Side-chain requirements of a minibinder against a viral tail assembly chaperone

The binding site on this tail assembly chaperone, from an unclassified Weaselvirus, is rich in acidic side chains, with leucines, aromatic rings and arginines scattered among them. A binder must cover the nonpolar surface while accommodating charged groups that are costly to remove from water.

Target sequence: MTYTINPAQIRWEITRLAVLKPDFKYFDANNLEEWETCRYVDEVTGEGSCIVGQALMNLGVSKEDLSQYEDLGADQVIKELLNLSEKDKIFNGRTITWIREVQLQQDLNHTWAHAVHVANEAAK

Starting sequence of the 76-residue minibinder: QKISKALAREVLRQLKKRPEETLEKILFVAEIVEKSPGGIPDAKSREQIRQVAYELGGRSEKALAKVVPEIIKELQ

All structures and effects described here come from computation, not from experiment. Each variant is built on, and compared with, the best design so far, called the parent.

The G57P variant shows reduced predicted binding. The binder's loop residue Gly57 forms a backbone hydrogen bond with the target's Gly73, and proline preserves it. The contacts leave the loss unexplained, although proline's ring may restrict the loop unfavorably.

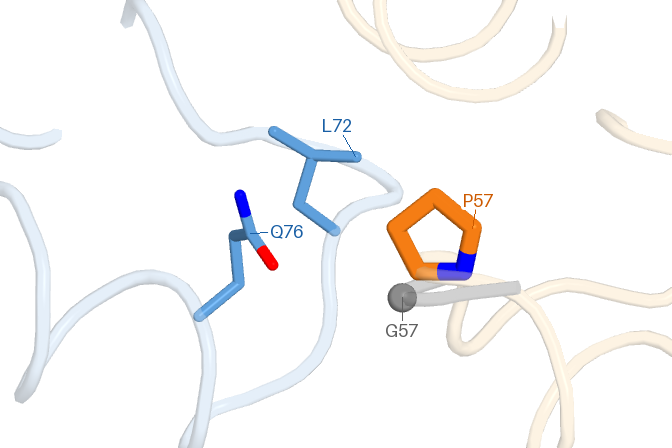
G57P near the target's Leu72 and Gln76, with the old side chain gray, the new one orange and target residues blue. The close-ups each come from a single predicted structure, whose polar contacts are dashed; the description keeps to bonds found in a majority of the models.

For R46Q, the computed change in binding is negligible, and the parent stays. Arg46, in the binder's third helix, lies against the target's Glu34 and Trp35 and forms a salt bridge with the former. Glutamine keeps only the tryptophan contact, suggesting that the ion pair contributes little.

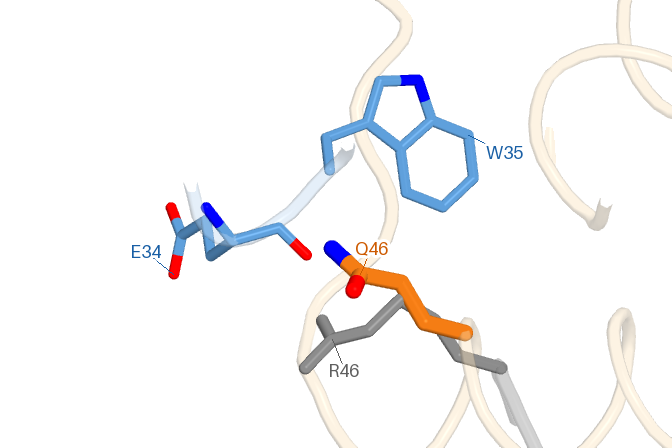
R46Q with the target's Glu34 and Trp35.

With G58I and R59S together, the binder's predicted hold on the target is far weaker. In the parent's loop, Gly58 only grazes the target, whereas Arg59 contacts its Cys38, Tyr40, Asp71, Leu72 and Gln103 and pairs with Asp107. The variant yields no reliable bound structure. Losing the arginine is a plausible cause, but this comparison cannot separate the edits.

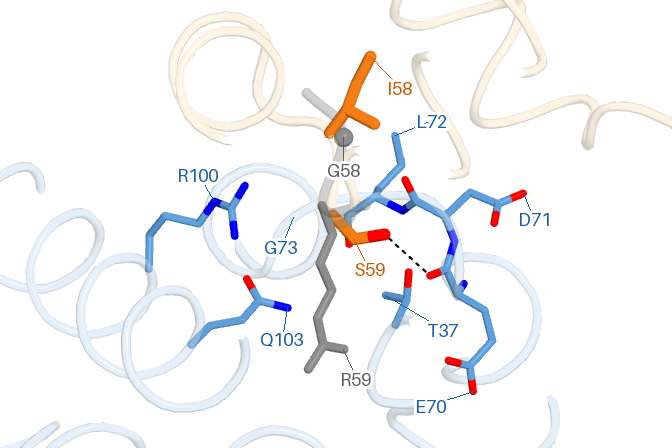
G58I and R59S near the target's Asp71, Leu72, Gly73, Arg100 and Gln103.

The variant combining E10Q and G58I shows greatly improved predicted binding and becomes the parent. Glu10, in the binder's first helix, hydrogen-bonds to the target's Gln76 but sits near the like-charged Glu80. Glutamine removes that charge and rests against the target's Leu72 and Gln76, without the hydrogen bond. Meanwhile the backbones of binder Ile58 and Arg59 form hydrogen bonds with the target's Arg100, replacing one from binder Tyr54. Relieved repulsion and a better-seated loop may both help, and neither edit can be credited alone. Isoleucine is evidently acceptable at position 58, which points to R59S in the preceding loss.

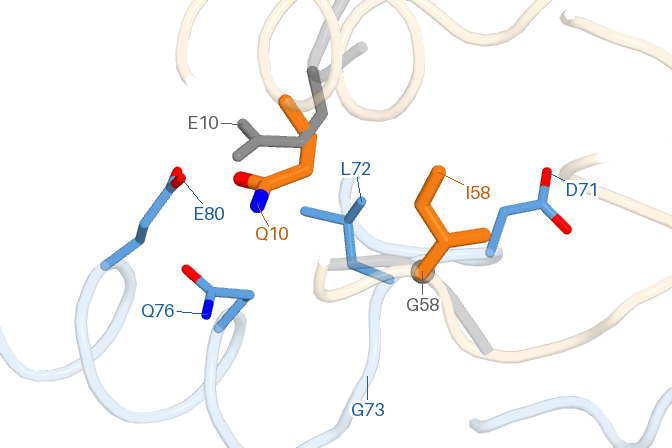
E10Q and G58I with the target's Asp71, Leu72, Gly73, Gln76 and Glu80.

The computed effect of R59A is a large decrease in binding. Alanine retains the backbone hydrogen bonds to the target's Asp71 and Arg100, but loses Cys38, Tyr40, Gln103 and the salt bridge with Asp107. The backbone bonds appear insufficient without a long, positively charged side chain.

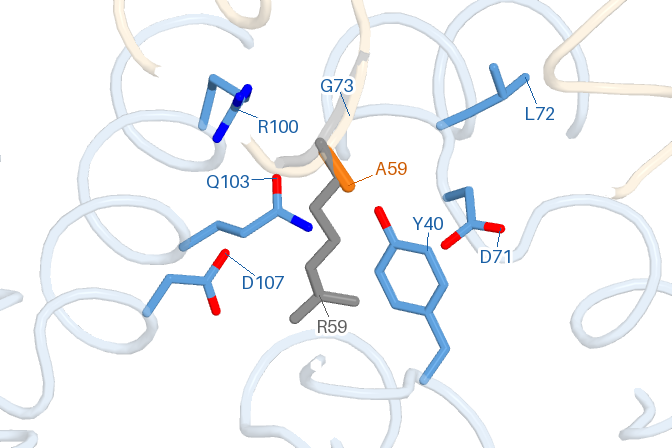
R59A among the target's Tyr40, Asp71, Leu72, Arg100, Gln103 and Asp107.

In the A63I variant, the modelled hold is much stronger, and the edit is carried forward. Position 63, in the binder's fourth helix, touches the target's Asp71 as either residue. The new contacts arise elsewhere: binder Lys62 hydrogen-bonds to the backbone of the target's Glu34 and Glu36, and binder Ser4 to Asp71, while binder Arg59 and Ser60 each give up some packing. The larger side chain may fill space and settle the helix against the target.

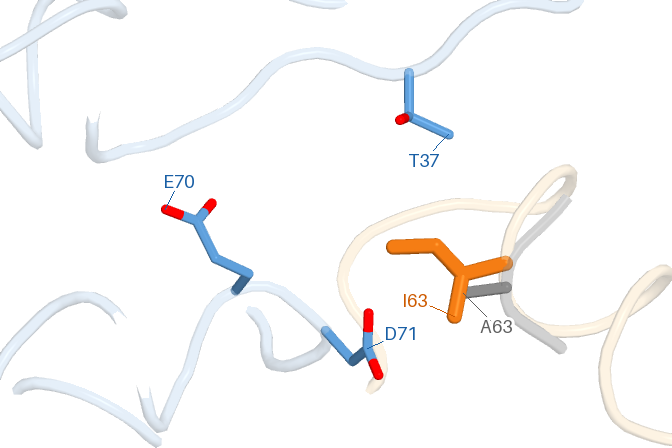
A63I beside the target's Thr37, Glu70 and Asp71.

The R50N variant is predicted to bind less well. From the binder's third helix, Arg50 lies across the target's Leu104 and Leu108, whereas asparagine scarcely reaches Leu104. Binder Tyr54 gains contact with that leucine, apparently without compensating. Arginine probably serves here through the hydrocarbon portion of its long side chain.

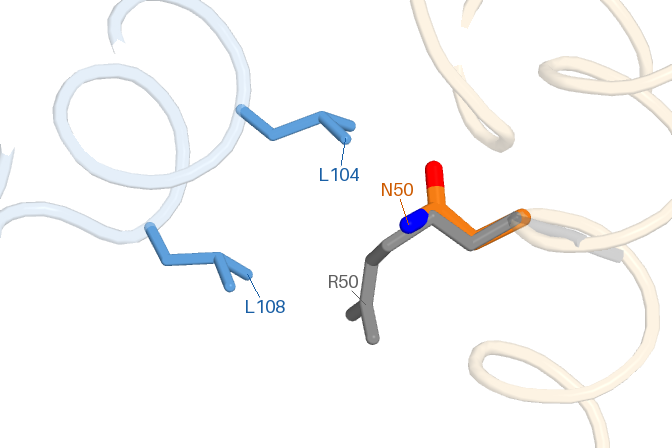
R50N with the target's Leu104 and Leu108.

For R59T, computed binding falls sharply. Threonine keeps the backbone bonds and adds a hydrogen bond to the target's Gln103, but reaches neither Cys38, Tyr40 nor Asp107. The binder also loses several contacts with the target's Glu34 and Trp35. As with alanine, a short neutral residue seems unable to replace arginine's reach and charge.

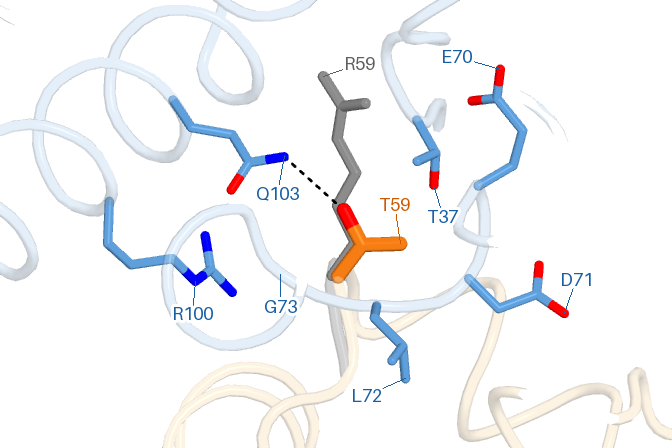
R59T near the target's Asp71, Leu72, Arg100 and Gln103.

In the G57S variant, the expected hold on the target is essentially unchanged, so glycine stays. Serine maintains the backbone bond to the target's Gly73 and adds a hydrogen bond to Asp75. This loop position thus admits a small polar side chain, although the new bond may do no more than replace bonds to water.

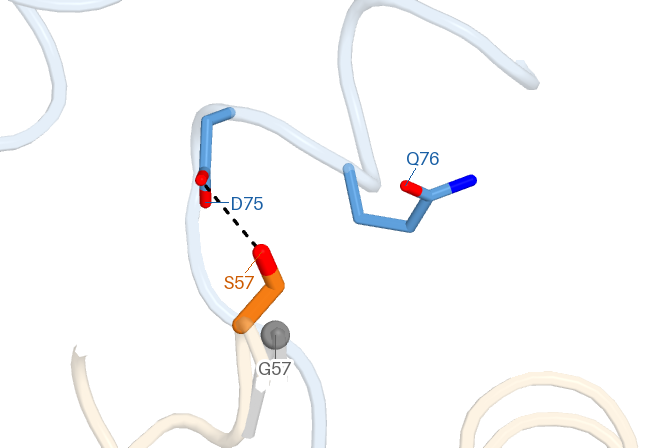
G57S beside the target's Asp75 and Gln76.

The variant carrying L7W and R13L, both in the binder's first helix, shows reduced predicted binding. Tryptophan touches the target's Asp71 as Leu7 does, but binder Ser4 loses its hydrogen bond to that aspartate. Leu13 forfeits the parent's salt bridge to the target's Glu80 and finds no stable partner. Added bulk, lost charge or both could be responsible.

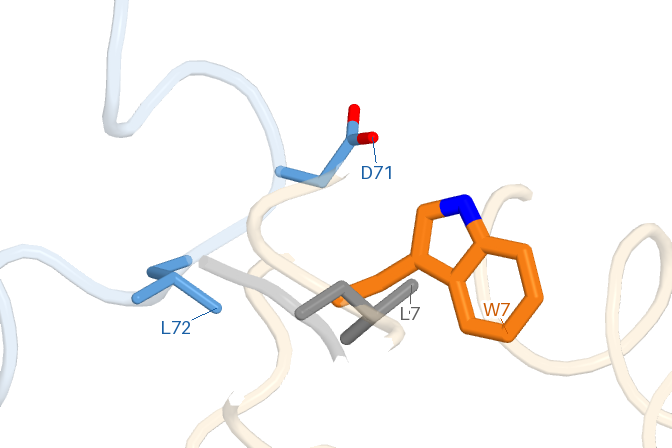
L7W with the target's Asp71 and Leu72.

The predicted effect of R9K is negligible, and it is not adopted. In the binder's first helix, arginine and lysine each form a salt bridge with the target's Glu80, so either cation appears adequate.

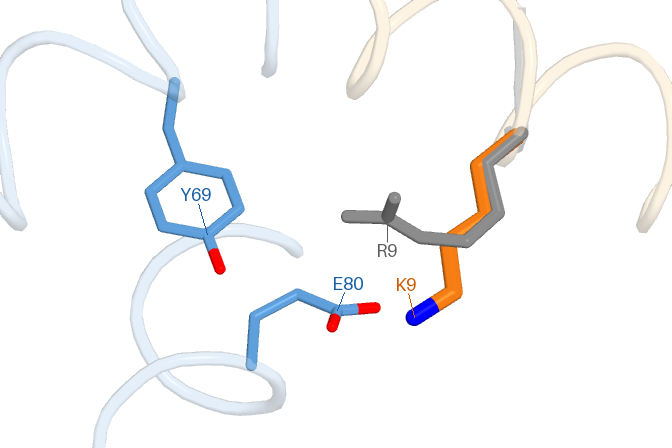
R9K near the target's Tyr69 and Glu80.

With K62P, the modelled hold is about the same, and the parent is retained. Near the start of the binder's fourth helix, proline preserves packing against the target's Trp35 and Thr37 but loses lysine's hydrogen bonds to the Glu34 and Glu36 backbone. Those bonds seem dispensable, which cautions against attributing the A63I gain to them.

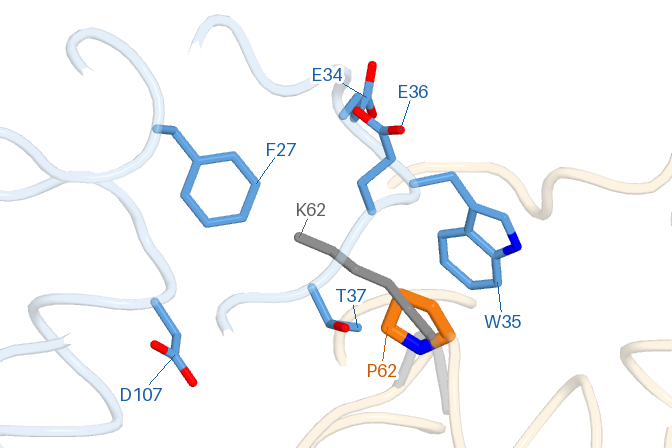
K62P with the target's Glu34, Trp35, Glu36 and Thr37.

The S60V variant shows greatly reduced predicted binding. Ser60, in the binder's loop, only brushes the target's Thr37. Valine makes fuller contact, yet binder Ile40 loses the target's Trp35 and binder Ala6 loses Tyr69. Such distant losses suggest that the branched side chain shifts the loop or the whole binder.

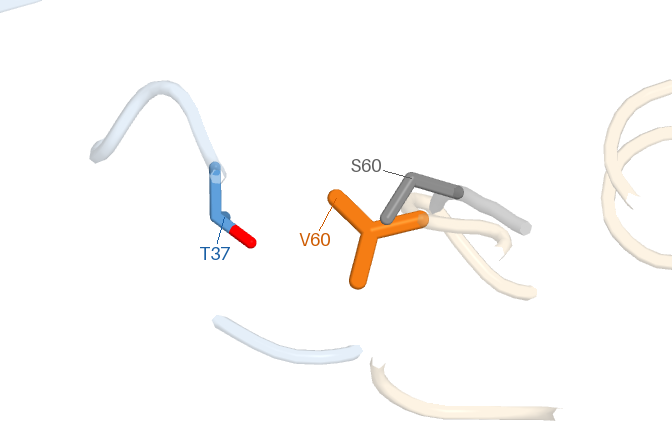
S60V beside the target's Thr37.

For L7A, the computed change is a decrease in binding. Leu7, in the binder's first helix, rests against the target's Asp71, which alanine hardly reaches. Binder Ser4 and Arg59 gain contact with the aspartate, but binder Ala6 loses the target's Tyr69. Leucine may be well sized for this space, a reading compatible with the variant containing tryptophan.

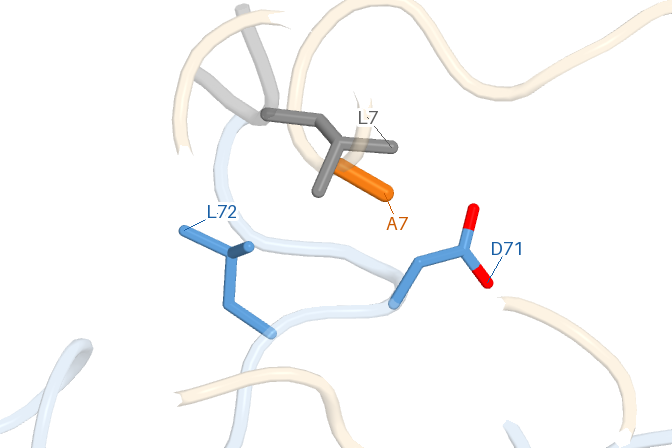
L7A near the target's Asp71 and Leu72.

In the G57I variant, the predicted hold is far weaker. The backbone bond to the target's Gly73 survives, and isoleucine meets the target's Gln76 while binder Gln10 loses contact with it. Considered with proline and serine, this suggests that the loop position accepts small, flexible residues but not rigid or bulky ones.

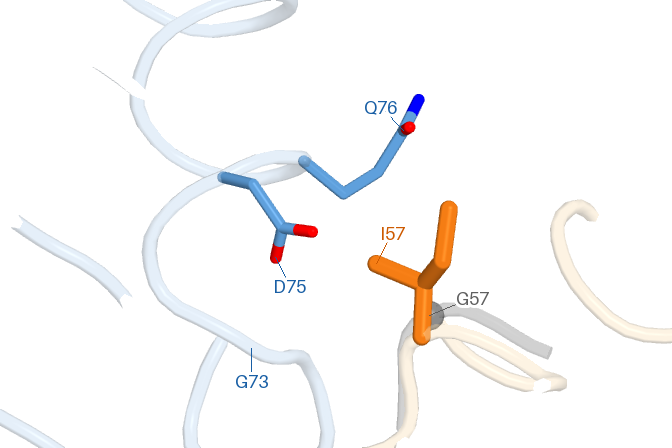
G57I with the target's Gly73, Asp75 and Gln76.

The Y54D variant shows essentially unchanged predicted binding and is not kept. Tyr54, in the binder's third helix, lies against the target's Arg100, and aspartate exchanges this packing for a salt bridge. The two interactions may be of similar value.

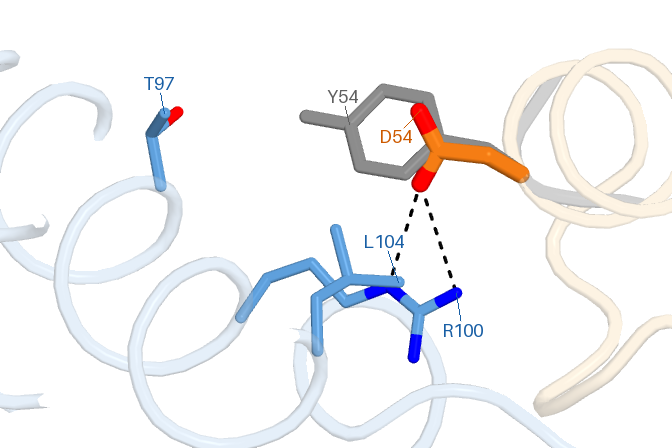
Y54D with the target's Thr97, Arg100 and Leu104.

The best design overall carries E10Q, G58I and A63I. Its interface is modelled with confidence, and it is predicted to bind far better than the starting design.

Final sequence: QKISKALARQVLRQLKKRPEETLEKILFVAEIVEKSPGGIPDAKSREQIRQVAYELGIRSEKILAKVVPEIIKELQ

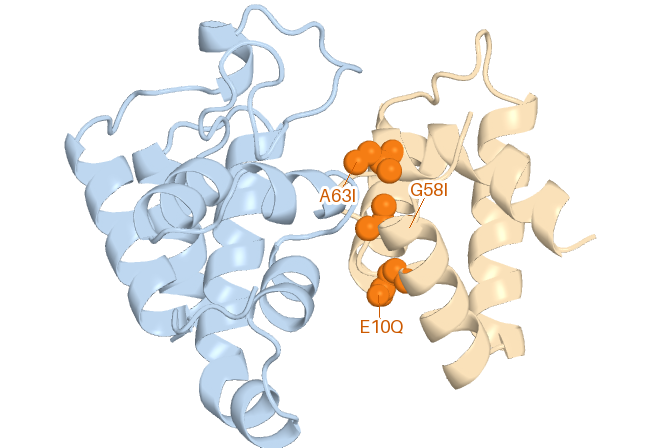
The final complex, with the target pale blue, the binder pale orange and the side chains that differ from the start as orange spheres.

The predictions favor an interface centered on the binder's loop at positions 57 to 60, whose backbone bonds to the target's Asp71, Gly73 and Arg100. They favor arginine at 59, reaching Tyr40 and Asp107, with glycine or serine at 57 and serine at 60. Around this loop, the preferred binder residues are isoleucine at 63 and leucine at 7 against the target's Asp71, and a long side chain at 50 across its Leu104 and Leu108. Neutral Gln10 and Ile58 are favored as a pair, and the target's Glu80 is met by cations at binder positions 9 and 13, though their individual value is not established. Binder positions 46, 54 and 62 tolerate the substitutions tried. The predictions argue against shortening residues 7, 50 or 59, placing proline at 57, or introducing branched side chains at 57 or 60, even where these add a contact.